# Shaping a Minibinder for a Bacillus Single-Stranded DNA-Binding Protein

A tryptophan offers its broad indole ring from one strand of the target, the single-stranded DNA-binding protein of Bacillus. It shares the site with a histidine, several glycines and alanines, and charged loops. The binder, a 70-residue minibinder, faces this surface mainly with helices 1 and 3.

Target sequence: MSNASNIFMLTGHTGKKLTKVIQGEKTFVYVSLAVKRNFKNSMGEYETDWVNLVAYNKVADYLDGLEAGSLLSVLGYISSFKKIKDNQVTQDQSLVIEQFNILNRKGAKS

Starting binder: SADDVDSRVFELLHDKRQADAVAELRRGARESRDLEGILYVAEIAADYLKGENRREALAIIRELRRRLAQ

Predicted complex (target, then binder):
Amino acid sequence: MSNASNIFMLTGHTGKKLTKVIQGEKTFVYVSLAVKRNFKNSMGEYETDWVNLVAYNKVADYLDGLEAGSLLSVLGYISSFKKIKDNQVTQDQSLVIEQFNILNRKGAKS
Amino acid sequence: SADDVDSRVFELLHDKRQADAVAELRRGARESRDLEGILYVAEIAADYLKGENRREALAIIRELRRRLAQ
């Protein structure tokens, strides 16, 4: 759960249609979000951060079906976990969406 | 539709296929009945493009603005 010690806020455009995955009693959706930096580089162009996030359960249910190119604002917390990469234990992060606002919803396809 | 163009453009941007995203914008500008919608998509997408791909998107924007002013 997000709090004053652990919170993120991001706004950007989705890069893929959001498709819920059901695994046992758990549901989740992976979100890829294009986040434009708020300044231009020396070429007068914006840099883009592609950020991967996840939503669970009811939040995943609400986001399911959202089309690519949708403007989405998210708030949540960062969790950490360990994984093995190239025979070494590494630390990785998961950005967990707790709240969202769809600012420019693309129509769902029937 | 312009919504279909929007979704496809962002999928191509996600996949690091900027030239293909610009080609999709050009096809939309050529074929769509909703030129205002295509202009909206192009204006947003241009900020996610770089170099020659960005310059081409800006050219498409200028052409769409000219056509809509007629």

Every binding verdict is a prediction drawn from a modeled interface, so structures and outcomes alike are computed, not measured. Each variant is compared with its parent, the best design so far.

## 1. D4Y/K16V

Is the D4Y/K16V variant predicted to bind less well than the parent?

Result: Yes, far weaker binding is predicted, and the parent stays. In the binder, Asp4 on helix 1 has no lasting target contact, and loop residue Lys16 only grazes target Trp50. The variant cannot be placed reliably on the target, a loss these sparse contacts do not explain.

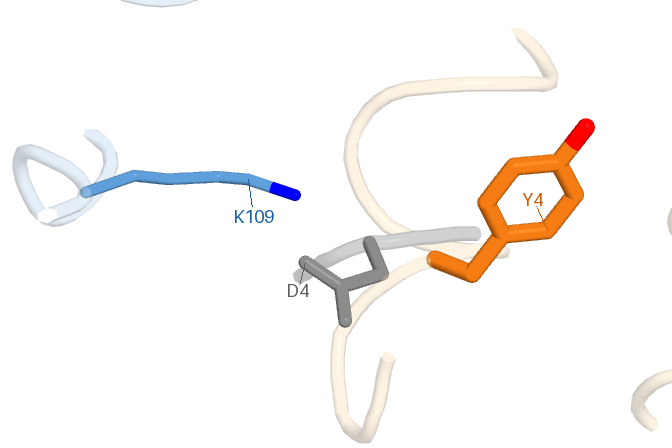
D4Y laid onto the parent's pose, with the old side chain gray, the new one orange and target Lys109 blue. Throughout, dashed lines are the polar contacts of just the one model drawn; the text counts only contacts that most of the models share.

## 2. D47I

How does D47I rate: helpful, harmful or neutral?

Result: It is predicted to hurt badly and is dropped. Binder Asp47 on helix 3 forms a salt bridge with target Lys36 and rests against target Tyr46. With isoleucine, no dependable binding arrangement emerges. The lost charge may contribute, but so may the shape of isoleucine, which branches close to the backbone.

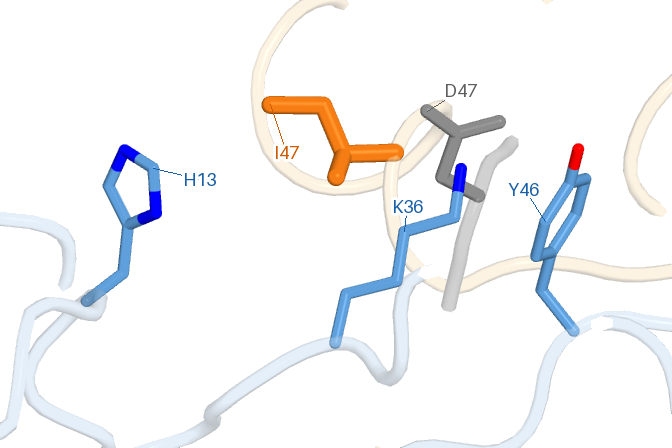
D47I with target His13, Lys36 and Tyr46.

## 3. H14L/G51K

Is binding preserved in the H14L/G51K variant?

Result: No, predicted binding is greatly reduced, and the parent stays. Binder His14 on helix 1 hydrogen-bonds to target Ser32 and lies against Gly15, Lys16 and Trp50. The backbone of binder Gly51, in a loop, bonds to target Glu45. Leucine has no polar side-chain group and lysine restricts the backbone more than glycine, so either could explain why the modeled complex becomes uncertain.

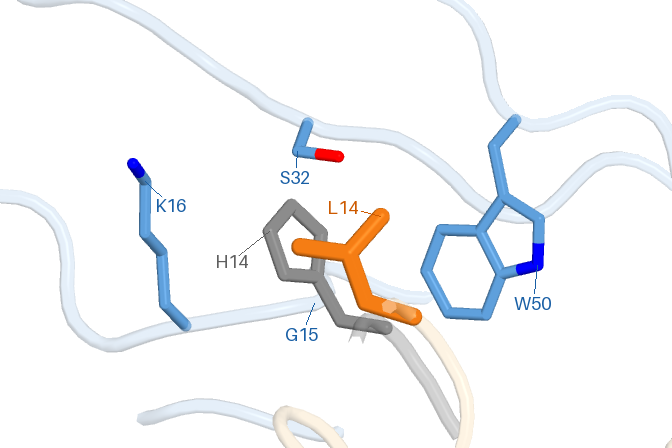
H14L with target Gly15, Lys16, Ser32 and Trp50.

## 4. I44S

Is weaker binding predicted for I44S?

Result: No, better binding is predicted, and this variant becomes the parent. Binder Ile44 on helix 3 presses against target His13, whereas serine hardly reaches it. Meanwhile, binder Tyr40 gains packing against target Asn104. A smaller side chain may let the helix settle more comfortably.

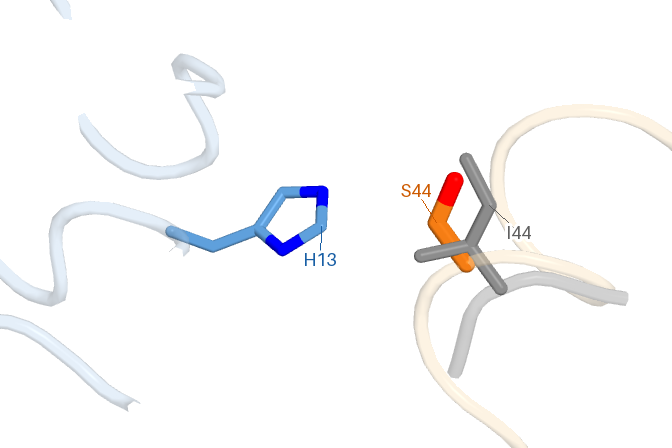
I44S with target His13.

## 5. D3E

Does D3E help, hurt or make no difference?

Result: It is predicted to be neutral and is not kept. Binder Asp3 on helix 1 lies against target Lys106, which glutamate only brushes. The charge is unchanged, and this particular contact seems to matter little.

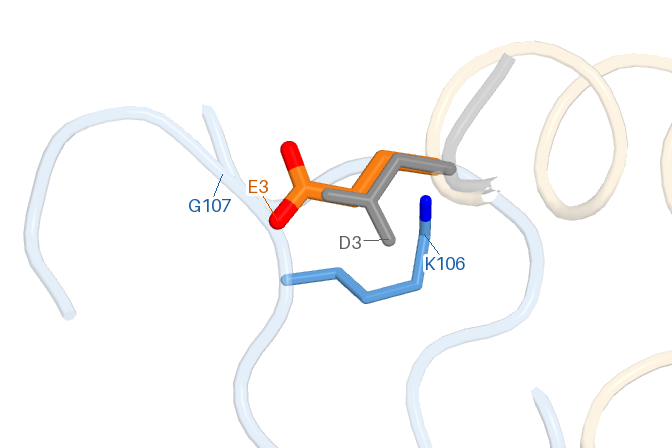
D3E with target Lys106 and Gly107.

## 6. K16R/Y48E

Does the K16R/Y48E variant preserve binding?

Result: No, modeled binding falls steeply, and the parent stays. Binder Lys16 merely skims target Trp50. Binder Tyr48 on helix 3, however, hydrogen-bonds to target His13 and the Ala34 backbone while nestling against both, along with Lys36 and Thr48. The variant has no convincing placement. Trading that ring for a short acid is the likelier cause, though the pair does not isolate it.

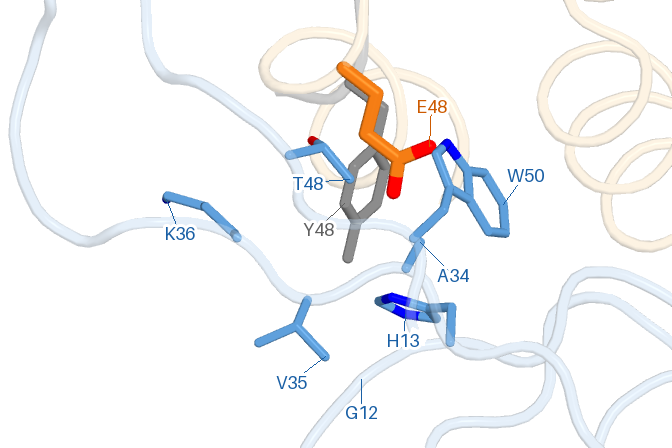
Y48E with target His13, Ala34, Lys36, Thr48 and their neighbors.

## 7. E11D

Is E11D predicted to bind less well than the parent?

Result: Yes, much weaker binding is predicted, and glutamate stays. Binder Glu11 on helix 1 leans on target Ala68. Aspartate keeps the charge, yet the binder's position becomes uncertain. Its shorter reach or lower tendency to form helices may be responsible.

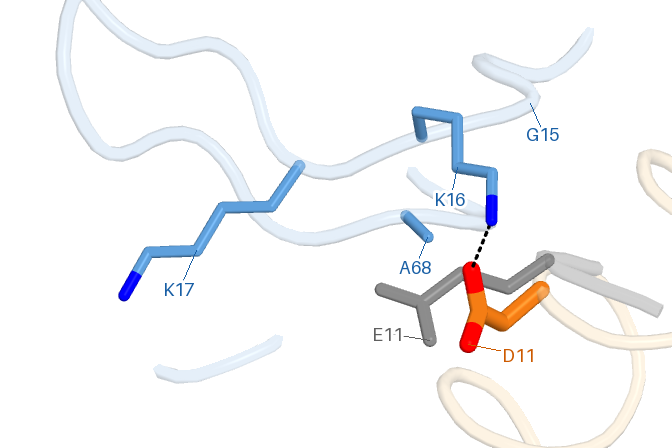
E11D with target Gly15, Lys16, Lys17 and Ala68.

## 8. L13A/R54Y

How does L13A/R54Y rate: helpful, harmful or neutral?

Result: It is predicted to be very harmful and is discarded. Binder Leu13 on helix 1 lightly touches target Trp50. Binder Arg54 on helix 4 meets target Glu45 but sits near the like charge of target Lys40. Although that possible repulsion is removed, no reliable complex emerges. Alanine may weaken the binder's own packing, or tyrosine may suit the charged loop poorly.

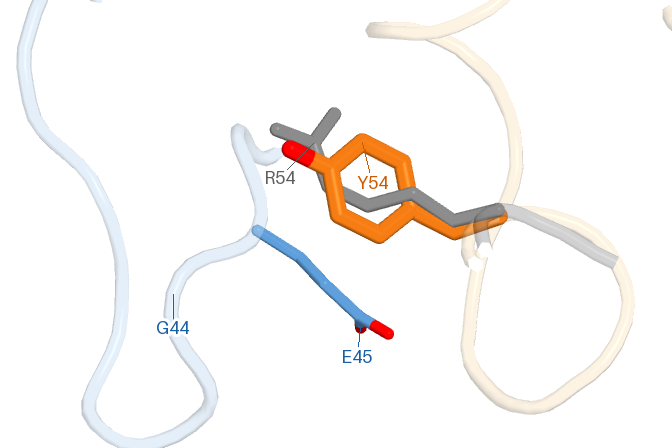
R54Y with target Gly44 and Glu45.

## 9. S7N/F10H

Is binding maintained with S7N/F10H?

Result: No, it is predicted to drop sharply, and the parent stays. On helix 1, binder Ser7 hydrogen-bonds to target Lys106 and the Ala68 backbone, while binder Phe10 covers target His13 and Gly69. The variant finds no clear position. Asparagine may be too long for serine's bonds, and histidine too polar to replace the phenyl ring, but their effects cannot be separated.

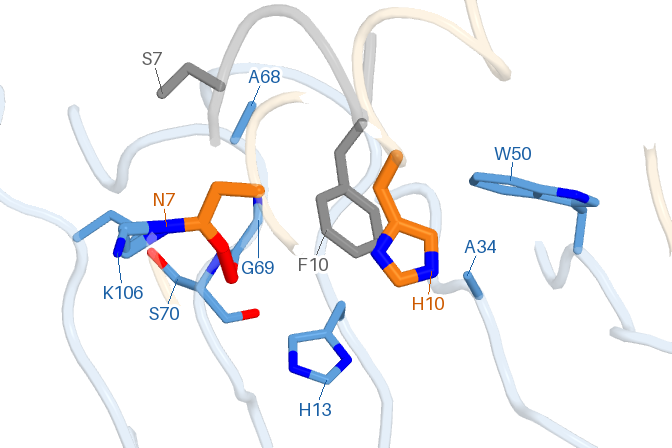
S7N/F10H with target His13, Ala68, Gly69, Lys106 and nearby residues.

## 10. S7K/K16M

Would S7K/K16M be expected to weaken binding?

Result: Yes, a large loss is predicted, and neither substitution is kept. The modeled placement is unreliable. Binder Ser7 fits close to the backbone of target Ala68, and a lysine there would bring bulk and positive charge near target Lys106. That seems a likelier problem than losing binder Lys16's faint contact with target Trp50, although methionine could also contribute.

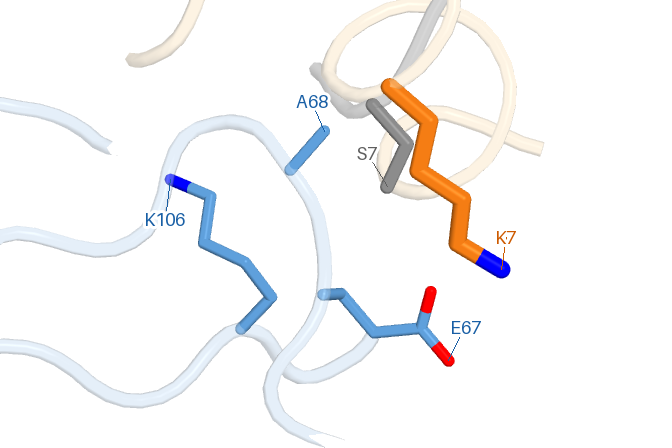
S7K with target Glu67, Ala68 and Lys106.

## 11. L13F

Does L13F help, hurt or leave binding alone?

Result: It hurts predicted binding severely, so leucine stays. Binder Leu13 only grazes target Trp50, yet phenylalanine leaves the complex poorly defined. The contacts do not explain this; perhaps the ring disturbs packing around helix 1.

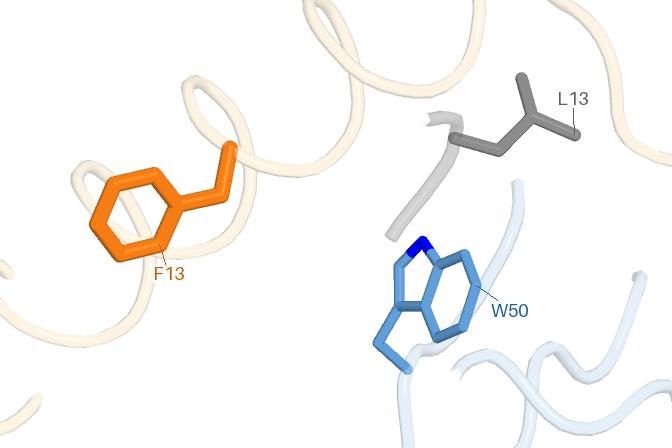
L13F laid onto the parent's pose, with target Trp50.

## 12. Y40W/D47L

Is binding preserved in the Y40W/D47L variant?

Result: It is predicted to be preserved and improved, and both helix 3 substitutions enter the parent. Binder Tyr40's hydrogen bond and packing with target Asn104 give way to light tryptophan contacts with Asn104 and Arg105. Binder Leu47 still lies against target Lys36, without aspartate's salt bridge or its contact with target Tyr46. Elsewhere, binder Asp6 gains packing with target Gly69, and binder Ser44 with target His13.

The gain may reflect a small resettling of the interface, and neither substitution can claim it alone. The salt bridge is evidently dispensable here, so the D47I outcome may owe more to side-chain shape or to the different residues then at binder positions 40 and 44.

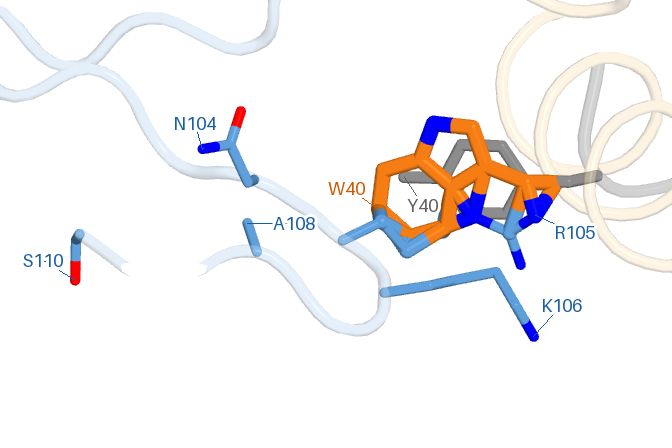
Y40W with target Asn104, Arg105, Lys106, Ala108 and Ser110.

## 13. D6N

Is the D6N variant predicted to bind less well than the parent?

Result: No, better binding is predicted, and it becomes the parent. On helix 1, binder Asn6 keeps aspartate's packing against target Gly69 and adds a hydrogen bond to its backbone. An amide can donate a hydrogen bond where a carboxylate cannot, which plausibly outweighs binder Phe10 losing contact with target Ala68.

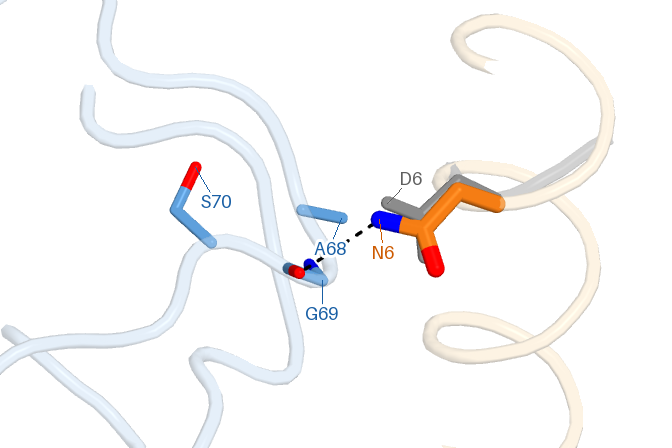
D6N with target Ala68, Gly69 and Ser70.

## 14. S7F/Y48I

How does S7F/Y48I rate: helpful, harmful or neutral?

Result: It is computed to be very harmful, and the parent stays. Binder Ser7 bonds to the backbone of target Ala68, and binder Tyr48 to target His13 and the Ala34 backbone. Neither replacement side chain can form such bonds, and no trustworthy arrangement is found. Either change could account for the loss.

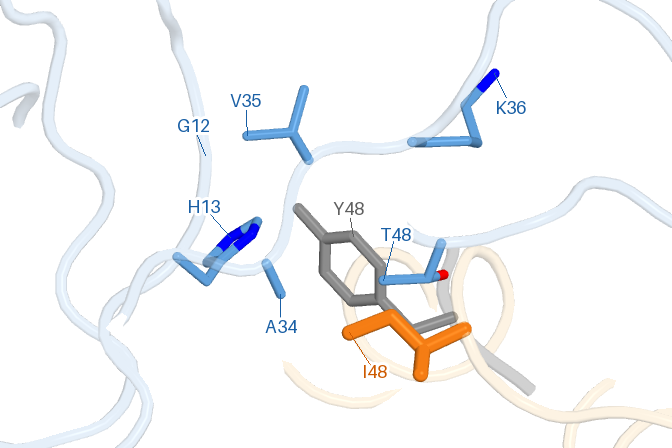
Y48I with target Gly12, His13, Ala34, Val35, Lys36 and Thr48.

## 15. W40Y

Does W40Y preserve binding?

Result: Yes, predicted binding is essentially preserved, and the parent keeps tryptophan. Either ring at binder position 40 rests against target Arg105. Binder Asp3 also gains a salt bridge to that arginine, without clear benefit. This reversal hints that Leu47 matters more than Trp40 in variant 12, though the parent now also carries Asn6.

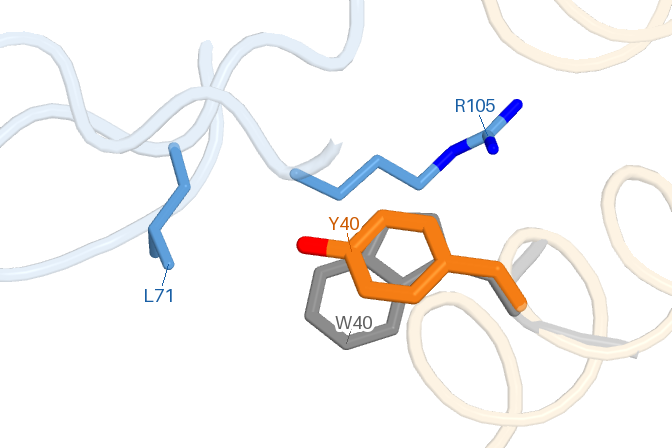
W40Y with target Leu71 and Arg105.

## 16. K16S

Is weaker binding predicted for K16S?

Result: No, comparable binding is expected, and the parent is unchanged. Binder Lys16 brushes target Trp50 from its loop, while serine makes no persistent contact. The lysine appears dispensable, which points toward the partner substitutions in variants 1, 6 and 10 without clearing valine, arginine or methionine here.

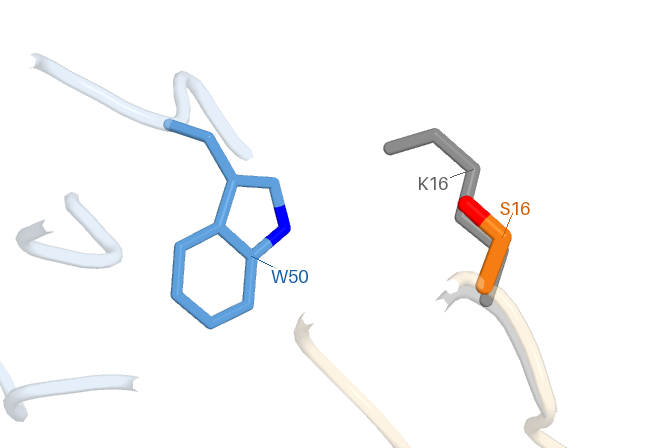
K16S with target Trp50.

## 17. Y48L

Does Y48L help, hurt or make no difference?

Result: It is predicted to hurt greatly, so tyrosine stays. Binder Leu48 still meets target Ala34 and Thr48, but loses tyrosine's hydrogen bonds and its packing with target His13, Val35 and Lys36. Binder Ser44 also loses its packing with target His13. Hydrophobic bulk alone seems insufficient where tyrosine supplies a flat ring and a polar tip.

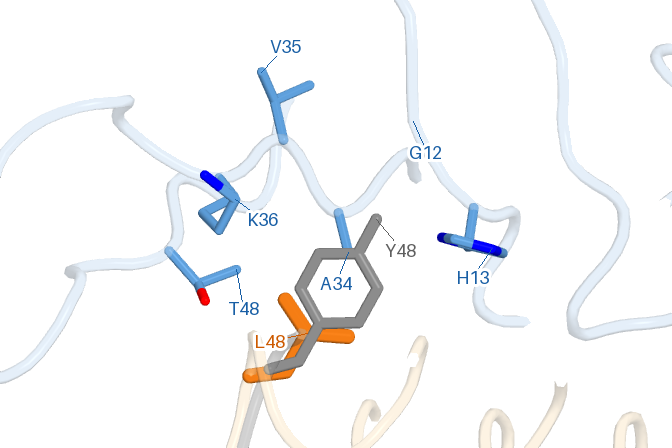
Y48L with target Gly12, His13, Ala34, Val35, Lys36 and Thr48.

## 18. H14P

Is binding retained in the H14P variant?

Result: No, computed binding is far weaker, and histidine stays. Binder His14 bonds to target Ser32 and fits against Gly15, Lys16 and Trp50, whereas the variant cannot be positioned with confidence. Proline removes the imidazole and lacks a backbone amide hydrogen, so it may both forfeit these contacts and distort helix 1.

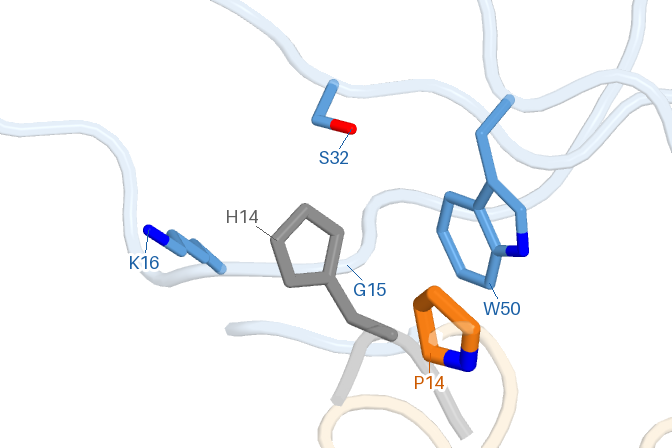
H14P laid onto the parent's pose, with target Gly15, Lys16, Ser32 and Trp50.

## 19. F10E

Is F10E predicted to bind less well than the parent?

Result: Yes, far weaker binding is predicted, and phenylalanine stays. Binder Phe10 lies over target His13 and Gly69, where glycine's lack of a side chain lets a ring approach closely. Glutamate yields no well-defined complex, probably because it replaces that flat surface with a charge that is costly to bury.

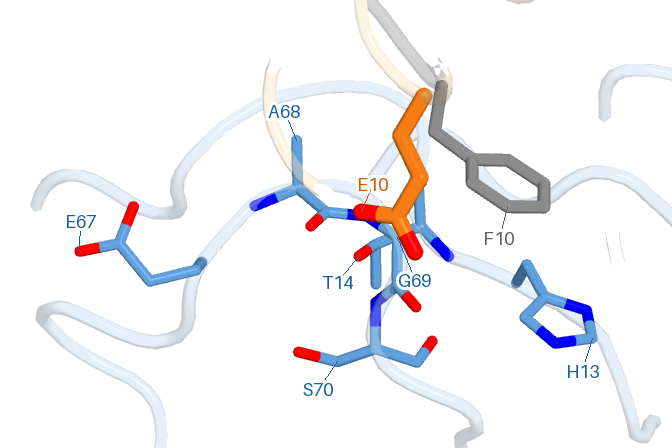
F10E laid onto the parent's pose, with target His13, Glu67, Ala68, Gly69 and their neighbors.

## Which design comes out best?

Variant 13, carrying D6N/Y40W/I44S/D47L, is predicted to bind far better than the starting design, and its interface is modeled with confidence.

Final binder: SADDVNSRVFELLHDKRQADAVAELRRGARESRDLEGILWVAESAALYLKGENRREALAIIRELRRRLAQ

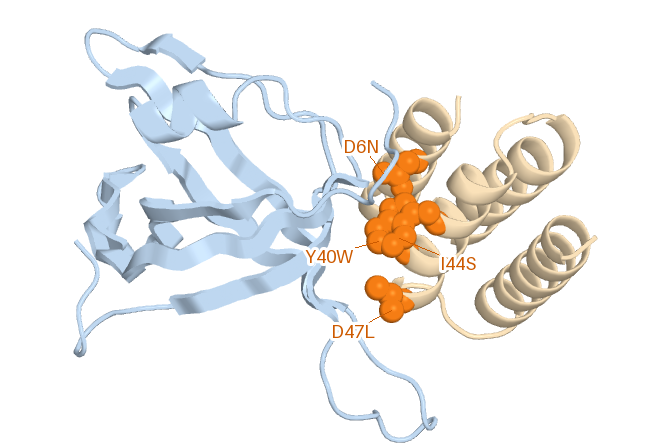
The final complex, with the target pale blue, the binder pale orange and the side chains that differ from the start as orange spheres.

## What does this target want from a binder?

The predictions favor rings at three binder positions. Tyr48 reaches target His13 and the Ala34 backbone, Phe10 covers target His13 and Gly69, and His14 bonds to target Ser32 beside Trp50. Compact polar side chains suit the nearby target backbone, with binder Asn6 bonding to target Gly69 and binder Ser7 to target Ala68, although Ser7 is only ever changed in pairs. Binder position 11 favors glutamate over aspartate.

Along binder helix 3, the models prefer serine to isoleucine at 44 and accept tyrosine or tryptophan at 40. They also accept leucine at 47, although it is not among the final design's main contacts. In the following loop, binder Lys50 forms a salt bridge with target Glu47 and binder Gly51 bonds to target Glu45, but neither is tested alone.

The predictions argue against replacing the three rings with aliphatic or acidic side chains, and against proline at binder position 14, phenylalanine at 13 or, in the starting design, isoleucine at 47. They tolerate glutamate at binder position 3 and serine at 16, but binder Leu13 shows that a residue with little target contact is not always free to change.